# Tuning a minibinder against an actinomycete carrier domain

The target is a carrier domain-containing protein from Actinomycetes, possibly just one domain of it.

Target sequence: MSDQPTTAPVTAESIEQALLSFLEERTKTAVPPTQDLFASGLVSSMFAMELVVHLEQHYEVAIVGADLKLDNFRTVRQMTELVLRLRDASAAVGGA

The binder is a helical miniprotein of 84 residues.

Starting sequence: SGEAEELRRFARRALREQRDDIEYLSVLLGYMLAALRGEMSAAEALERARSISPEEIERYRRAGYPRDPEDLYFFFEALPEEEQ

Backbone model:
Amino acid sequence: MSDQPTTAPVTAESIEQALLSFLEERTKTAVPPTQDLFASGLVSSMFAMELVVHLEQHYEVAIVGADLKLDNFRTVRQMTELVLRLRDASAAVGGA
Amino acid sequence: SGEAEELRRFARRALREQRDDIEYLSVLLGYMLAALRGEMSAAEALERARSISPEEIERYRRAGYPRDPEDLYFFFEALPEEEQ
């Protein structure tokens, strides 16, 4: 009998689902993963800064310099792609 | 807290008065994020924001901060500018 996953792999699907849940809790609105969060007004500039920090702390990545680009946070899907890219870059450092 | 609001008002004023100084605004964004990260207090971030030095700007330039004005301005535009 299969039970709940305890340490699910960090995948595009798991990141996307976690971010959708996080946003639904904060905004009280179901958010499609491709919805423009800024144009829709669901995310303000204050919340955008909090969102940057949330991603850094939750996924243990650094979002600095060129990665601090608005398009990276415009949708849940784009944030998911950013997190995956940053985690892949972090893992590659260990291989050098 | 009152210092966090003051920092936000300071930043909104900076956008209005120093709009073309992309490097300065980028450093200011960095201090706002540092305060949100808990790396410094809002009061400390405000103090540093008031005295951003050319040396700090040079360090941020080398770190590759965002230079697209649209990206930078977005983080400032919704901050409290006029609350009357």

The target's site is largely helical, with hydrophobic residues such as Phe38, Met46, Met49, Val52, Val53, Leu68, Leu70 and Phe73. It also includes polar Ser45, charged Glu50, Glu56 and Lys69, and a loop from Ile63 to Gly65.

Each round alters the working design, meaning the best so far. All structures and outcomes here are a model's predictions, plausible but unconfirmed by experiment.

## Round 1: L36A/R37Y

In the binder's second helix, Leu36 rests on target Met49 and Val53, while Arg37 touches Val53 and forms a salt bridge with Glu56. Is L36A/R37Y predicted to make the binder less sticky?

Result: Yes, far less sticky. The model cannot place the binder reliably. Lost hydrophobic bulk, lost charge pairing or both could be responsible.

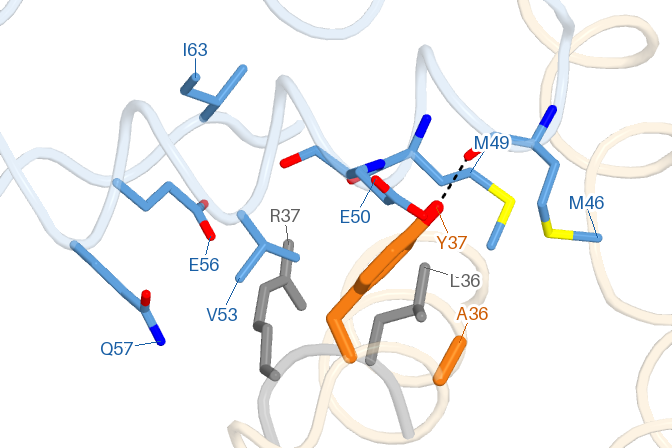
L36A/R37Y near target Met49, Val53 and Glu56, with old side chains gray, new ones orange and target residues blue. Each close-up shows one of several predicted models, with close polar atoms joined by dashes; only those that persist from model to model count as bonds in the text.

## Round 2: Q18R/F75W

Binder Gln18, in a loop, has no lasting target contact; Phe75, in the fifth helix, meets target Ala48 and Met49. Should we expect Q18R/F75W to bind worse than the working design?

Result: No, it is predicted to bind far better, and both substitutions are carried forward. Trp75 keeps the old contacts, adds target Val52, Leu68, Leu70 and Phe73, and hydrogen-bonds to the Leu68 backbone. Arg18 finds no steady partner. The larger indole, with its NH donor, probably fills this hydrophobic patch better, although neither substitution is tested alone.

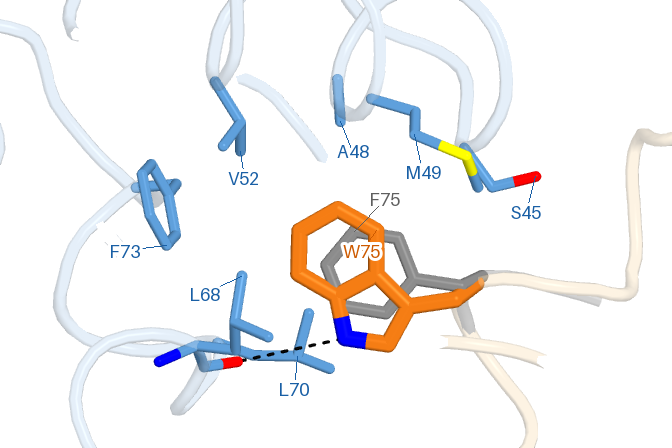
F75W among target Ala48, Met49, Val52, Leu68, Leu70 and Phe73.

## Round 3: P80A

Pro80, in the binder's tail loop, only grazes target Met46. Does P80A outperform the working design in predicted binding?

Result: No, it underperforms badly. Ala80 has no stable contact, and although some new packing appears elsewhere, binder Arg8, Met32 and Leu33 lose target Met46, Met49 and Val52, respectively. Proline's rigidity may help organize the interface.

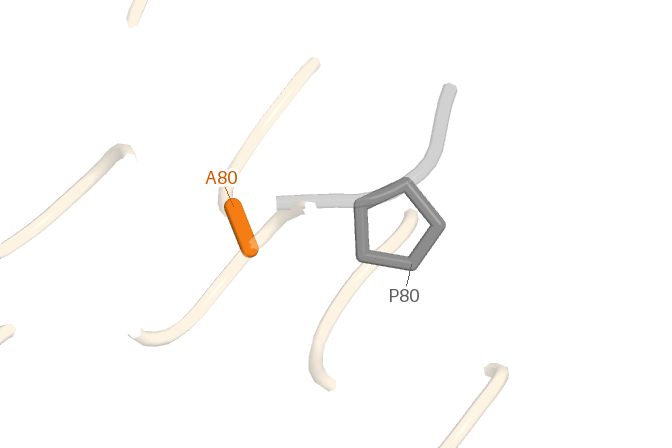
P80A, with the old binder overlaid on the new pose and no target residue close enough to draw.

## Round 4: W75S

Binder Trp75 spans the target's hydrophobic patch, including Met49, Val52 and Phe73. Would W75S be expected to bind less well?

Result: Yes, much less well. No dependable pose emerges, presumably because small, polar serine leaves the patch unfilled.

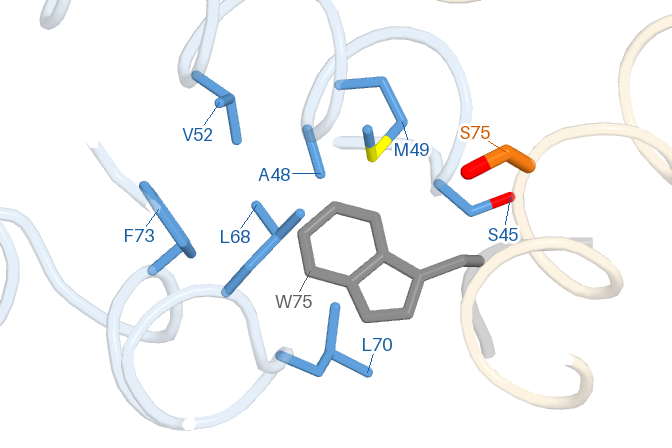
W75S beside target Met49, Val52, Leu68 and Phe73.

## Round 5: A63N/G64Y

Ala63, in the binder's fourth helix, brushes target Gly65 and Ala66; the next residue, loop Gly64, shares a backbone hydrogen bond with Ala66. Does A63N/G64Y make the modelled binder less sticky?

Result: Yes, less sticky. The hydrogen bond disappears, and both new residues merely skim the target. The loop may need glycine's backbone freedom, though either substitution could contribute.

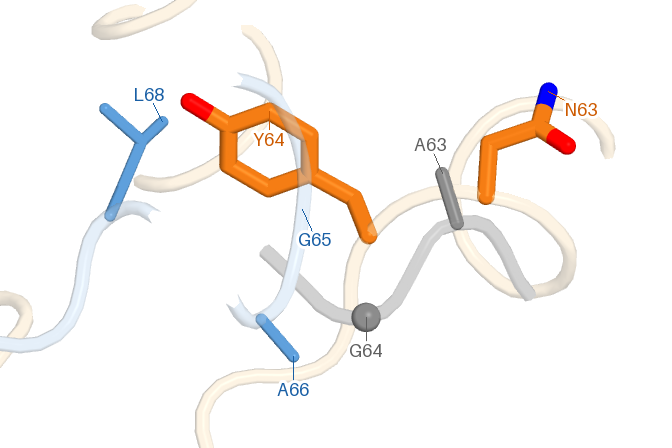
A63N/G64Y near target Gly65, Ala66 and Leu68.

## Round 6: E70L

Glu70, in the binder's fifth helix, makes only glancing contact with target Leu70. Should E70L bind worse, according to the model?

Result: Yes, far worse. The leucine finds no steady partner and the binder shifts, losing hydrogen bonds to target Leu70 and Ser45. The original light contact does not explain so large an effect.

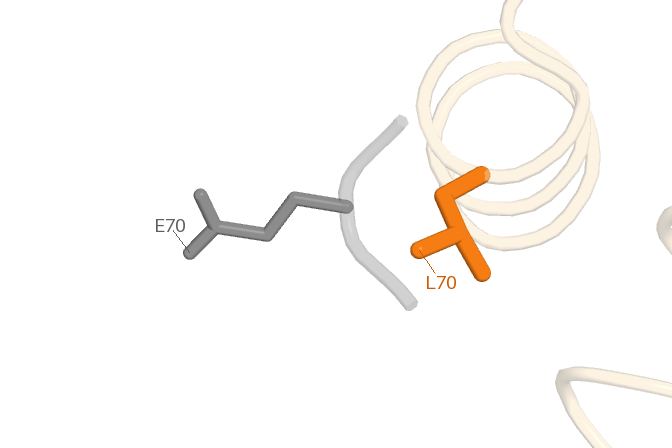
E70L, with the old binder superimposed on the new pose and no target residue within drawing range.

## Round 7: L36E

Binder Leu36 now lies against target Met49, Glu50 and Val53. Is L36E predicted to outperform the working design?

Result: No, it falls far short. Glu36 retains only Val53, and binder Asp71 loses its hydrogen bond to target Leu70. A carboxylate probably suits neither the hydrophobic surface nor the negative charge of target Glu50.

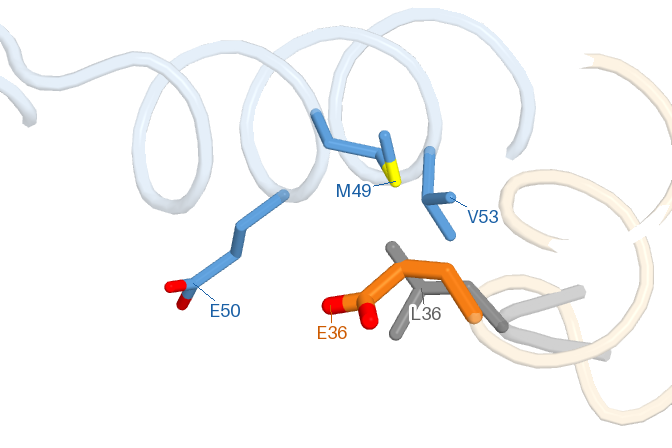
L36E facing target Met49, Glu50 and Val53.

## Round 8: D71W

Asp71, in the binder's fifth helix, forms a salt bridge with target Lys69 and a hydrogen bond with the Leu70 backbone. Would D71W bind less well in the model?

Result: Yes, far less well. Trp71 leans on both residues but makes neither polar interaction, and binder Phe74 loses its hydrogen bond to target Ser45. Bulk apparently cannot replace a well-placed carboxylate.

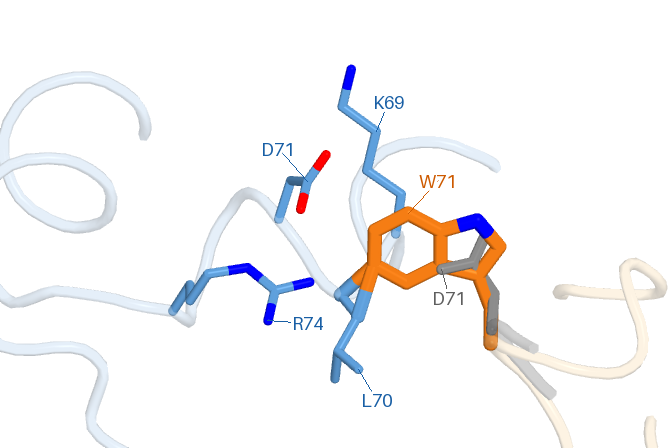
Binder D71W near target Lys69, Leu70 and Arg74.

## Round 9: Y65N

The binder's loop residue Tyr65 covers target Val64, Gly65 and Leu68. With Y65N, is the binder expected to become less sticky?

Result: Yes, less sticky. Asn65 holds no contact, and neighbouring Gly64 loses its hydrogen bond to target Ala66. Tyrosine may brace this loop against the target.

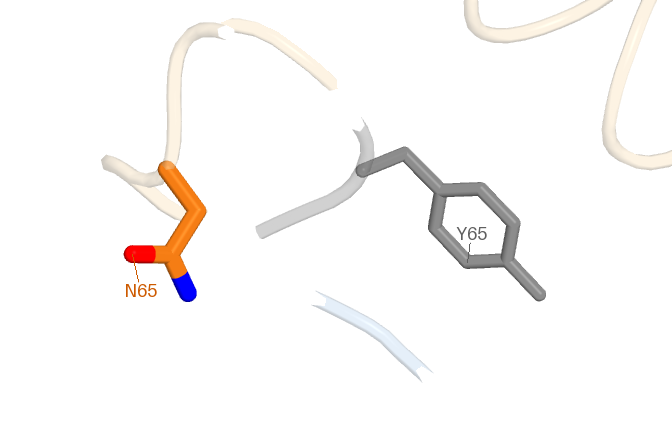
Y65N, with the old binder laid over the new pose and no target residue near enough to show.

## Round 10: L33E/F74Y

Leu33, in the binder's second helix, contacts target Met49, Val52 and Leu68. Phe74, in its fifth, meets target Phe38, Ser45, Ala48 and Leu70. Should we expect worse binding from L33E/F74Y?

Result: Yes, far worse. The binder's placement becomes uncertain. Burying a charge is a likely cost, but the added hydroxyl could also interfere.

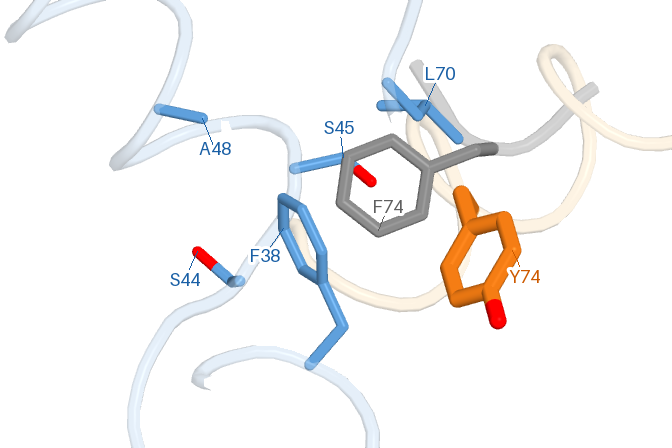
F74Y among target Phe38, Ser45, Ala48 and Leu70.

## Round 11: A63P

Binder Ala63 ends the fourth helix, just reaching target Gly65 and Ala66. Does A63P beat the working design in computed binding?

Result: No, it underperforms. Pro63 has no persistent contact, binder Tyr65 loses target Val64, and binder Leu36 loses target Glu50. Proline may distort the helix end and the following loop.

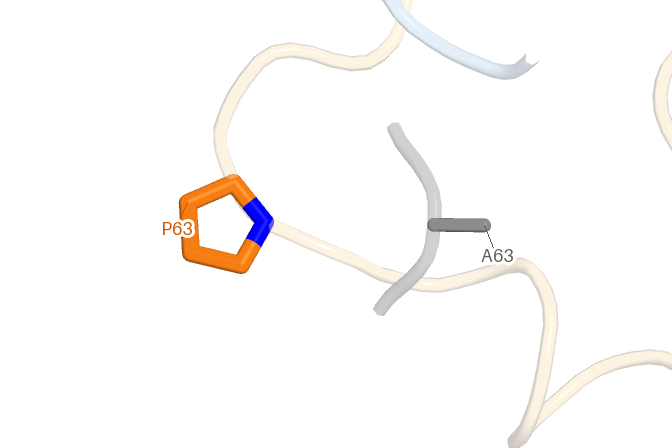
A63P, with the old binder overlaid on the new pose and no target residue in range.

## Round 12: Y65H

Binder Tyr65 lies across target Val64, Gly65 and Leu68. Would Y65H, with its smaller aromatic ring, be predicted to bind less well?

Result: Yes, less well. As with asparagine, those contacts vanish, along with the hydrogen bond from binder Gly64 to target Ala66. Aromatic character alone seems insufficient.

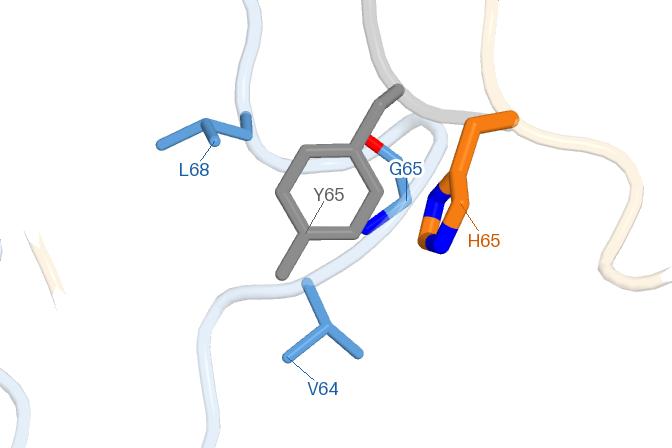
Y65H beside target Val64, Gly65 and Leu68.

## Round 13: A78G

Ala78, in the binder's tail loop, makes a backbone hydrogen bond with target Ser45. Is A78G predicted to leave the binder less sticky?

Result: No, it becomes stickier in the model, and A78G joins the working design. The hydrogen bond remains and binder Leu79 gains target Met49, while binder Phe74 and Trp75 give up packing against target Ala48 and Leu68, respectively. Glycine's flexibility may let the tail settle more favorably.

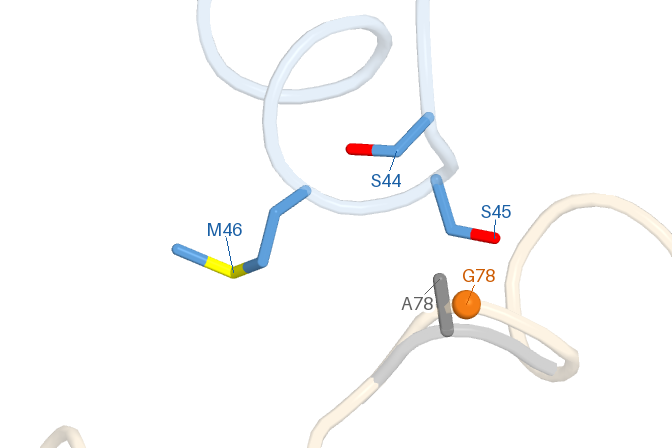
A78G next to target Ser44, Ser45 and Met46.

## Round 14: R8N/Y65F

Arg8, in the binder's first helix, touches target Met46, while binder Tyr65 still covers target Val64, Gly65 and Leu68. Is R8N/Y65F expected to bind worse than the new working design?

Result: Yes, much worse. Asn8 keeps Met46, but Phe65 only skims target Gly65 and Ala66. This suggests trouble at binder position 65, though the pair cannot establish it.

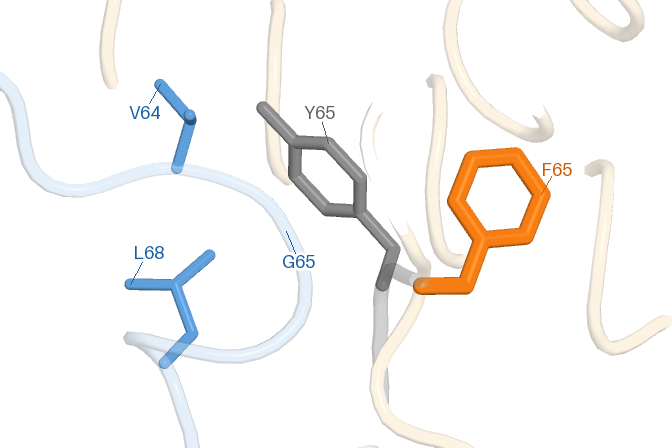
Y65F near target Val64, Gly65 and Leu68.

## Round 15: L79Y

Leu79, in the binder's tail, sits against target Met49. Does L79Y outperform the working design in modelled binding?

Result: No, it underperforms by a wide margin. Tyr79 moves to target Phe38 and Ala39, and binder Phe74 loses its hydrogen bond to target Ser45. The ring may not fit where leucine does.

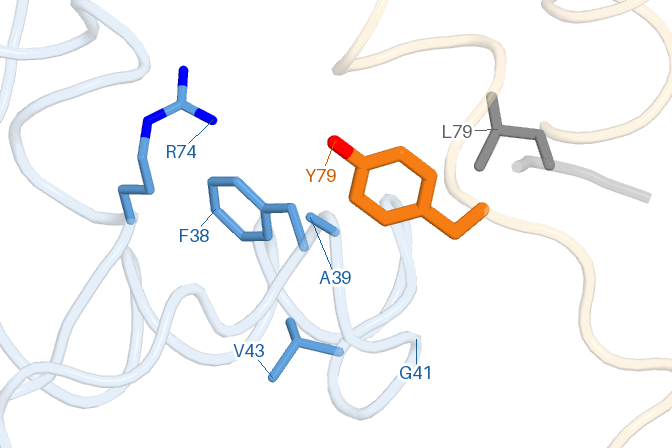
L79Y near target Phe38, Ala39 and Val43, with the old binder overlaid on the new pose.

## Round 16: L79I

Binder Leu79 has target Met49 as its partner. Would L79I, which keeps the size but moves the branch point, be expected to bind less well?

Result: Yes, less well. Ile79 leaves Met49 and only brushes target Ser45 and Met46. Leucine's shape appears to matter as well as its hydrophobicity.

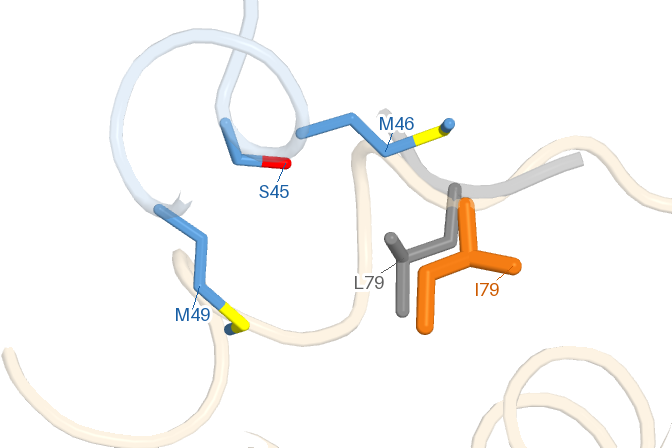
L79I beside target Ser45, Met46 and Met49.

## Round 17: Y65F

On its own, Y65F removes just the hydroxyl from binder Tyr65, which contacts target Val64, Gly65 and Leu68. Does the modelled binder become less sticky?

Result: Yes, far less sticky. Phe65 makes no lasting contact, and binder Trp75 loses target Leu70. This substitution could therefore account for the loss in round 14. The hydroxyl may help position the ring, though the contacts reveal no hydrogen bond for it.

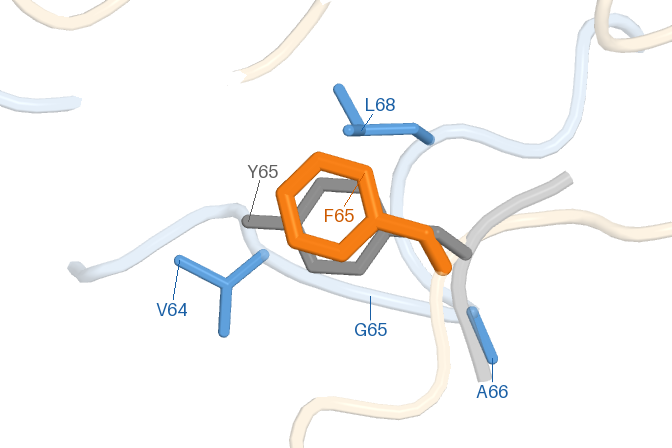
Y65F with target Val64, Gly65, Ala66 and Leu68.

## Round 18: P66G/F74M

The binder's loop residue Pro66 rests on target Leu68; binder Phe74 now meets target Phe38, Ser44, Ser45 and Leu70. Should P66G/F74M bind worse in the prediction?

Result: Yes, worse. Gly66 loses contact, and Met74 keeps only Leu70 and the backbone hydrogen bond to Ser45. A looser loop, the missing ring or both may outweigh a new hydrogen bond from binder Arg67 to target Leu68.

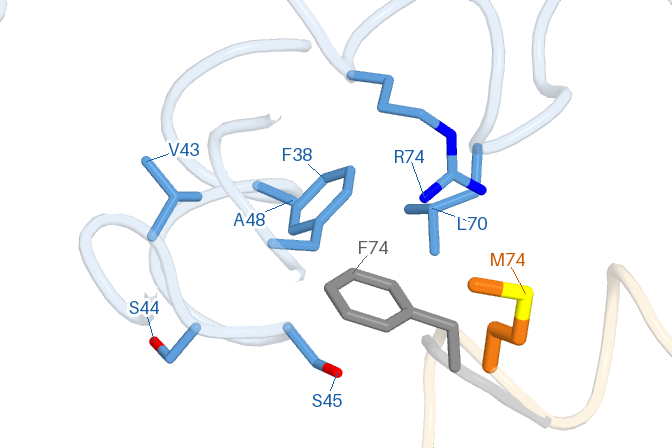
F74M among target Phe38, Ser44, Ser45 and Leu70.

## Round 19: M32F

Met32, in the binder's second helix, touches target Met49. Is M32F predicted to outperform the working design?

Result: No, it underperforms. Phe32 adds target Met46, but binder Leu36 and Leu79 lose target Glu50 and Met49, respectively. The rigid ring may crowd its neighbours.

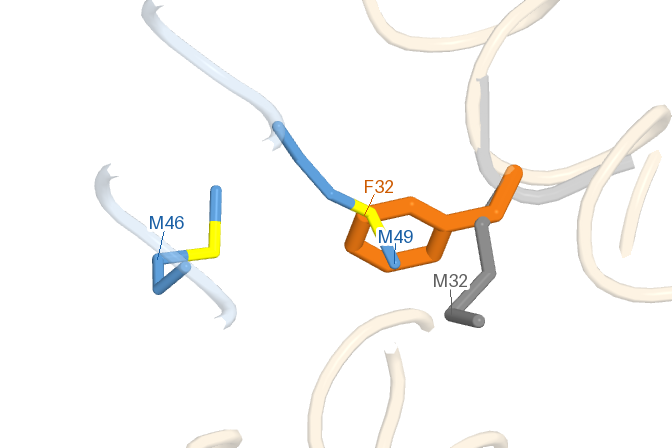
M32F against target Met46 and Met49.

## The final design

The best design carries Q18R/F75W/A78G. It is predicted to bind far better than the start, with a confidently modelled interface.

Final sequence: SGEAEELRRFARRALRERRDDIEYLSVLLGYMLAALRGEMSAAEALERARSISPEEIERYRRAGYPRDPEDLYFWFEGLPEEEQ

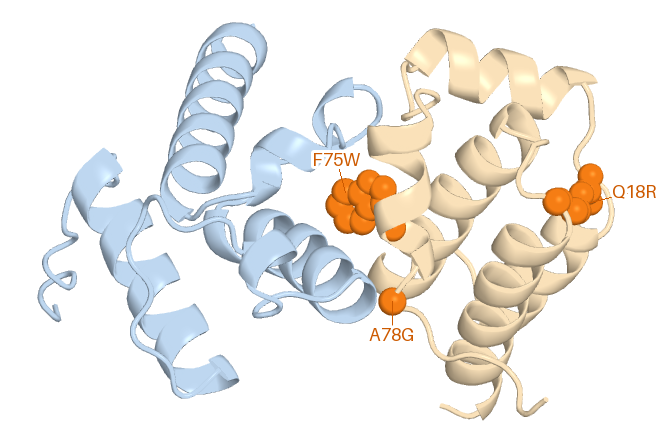
The final complex, with the target pale blue, the binder pale orange and Q18R/F75W/A78G as orange spheres.

## What this target wants from a binder

The predictions favor close hydrophobic packing around target Met49. On the binder, that means tryptophan at 75, leucines at 33, 36 and 79, and flexible methionine at 32, with Phe74 reaching target Phe38 and Leu70. Evidence for Leu33 and Phe74 comes only from contacts and paired substitutions.

Around that core, they favor complementary charges: binder Asp71 opposite target Lys69 and, less directly tested, binder Arg37 opposite target Glu56. In the binder's loops they prefer tyrosine at 65, glycine at 78, proline at 80, and probably Gly64 for its backbone hydrogen bond.

They disfavor acidic residues against the hydrophobic patch, a small polar residue at binder position 75, and the bulky rings tried at 32, 71 and 79. Light contact is no guarantee of tolerance: the replacements tried for binder Ala63, Glu70 and Pro80 all weaken predicted binding.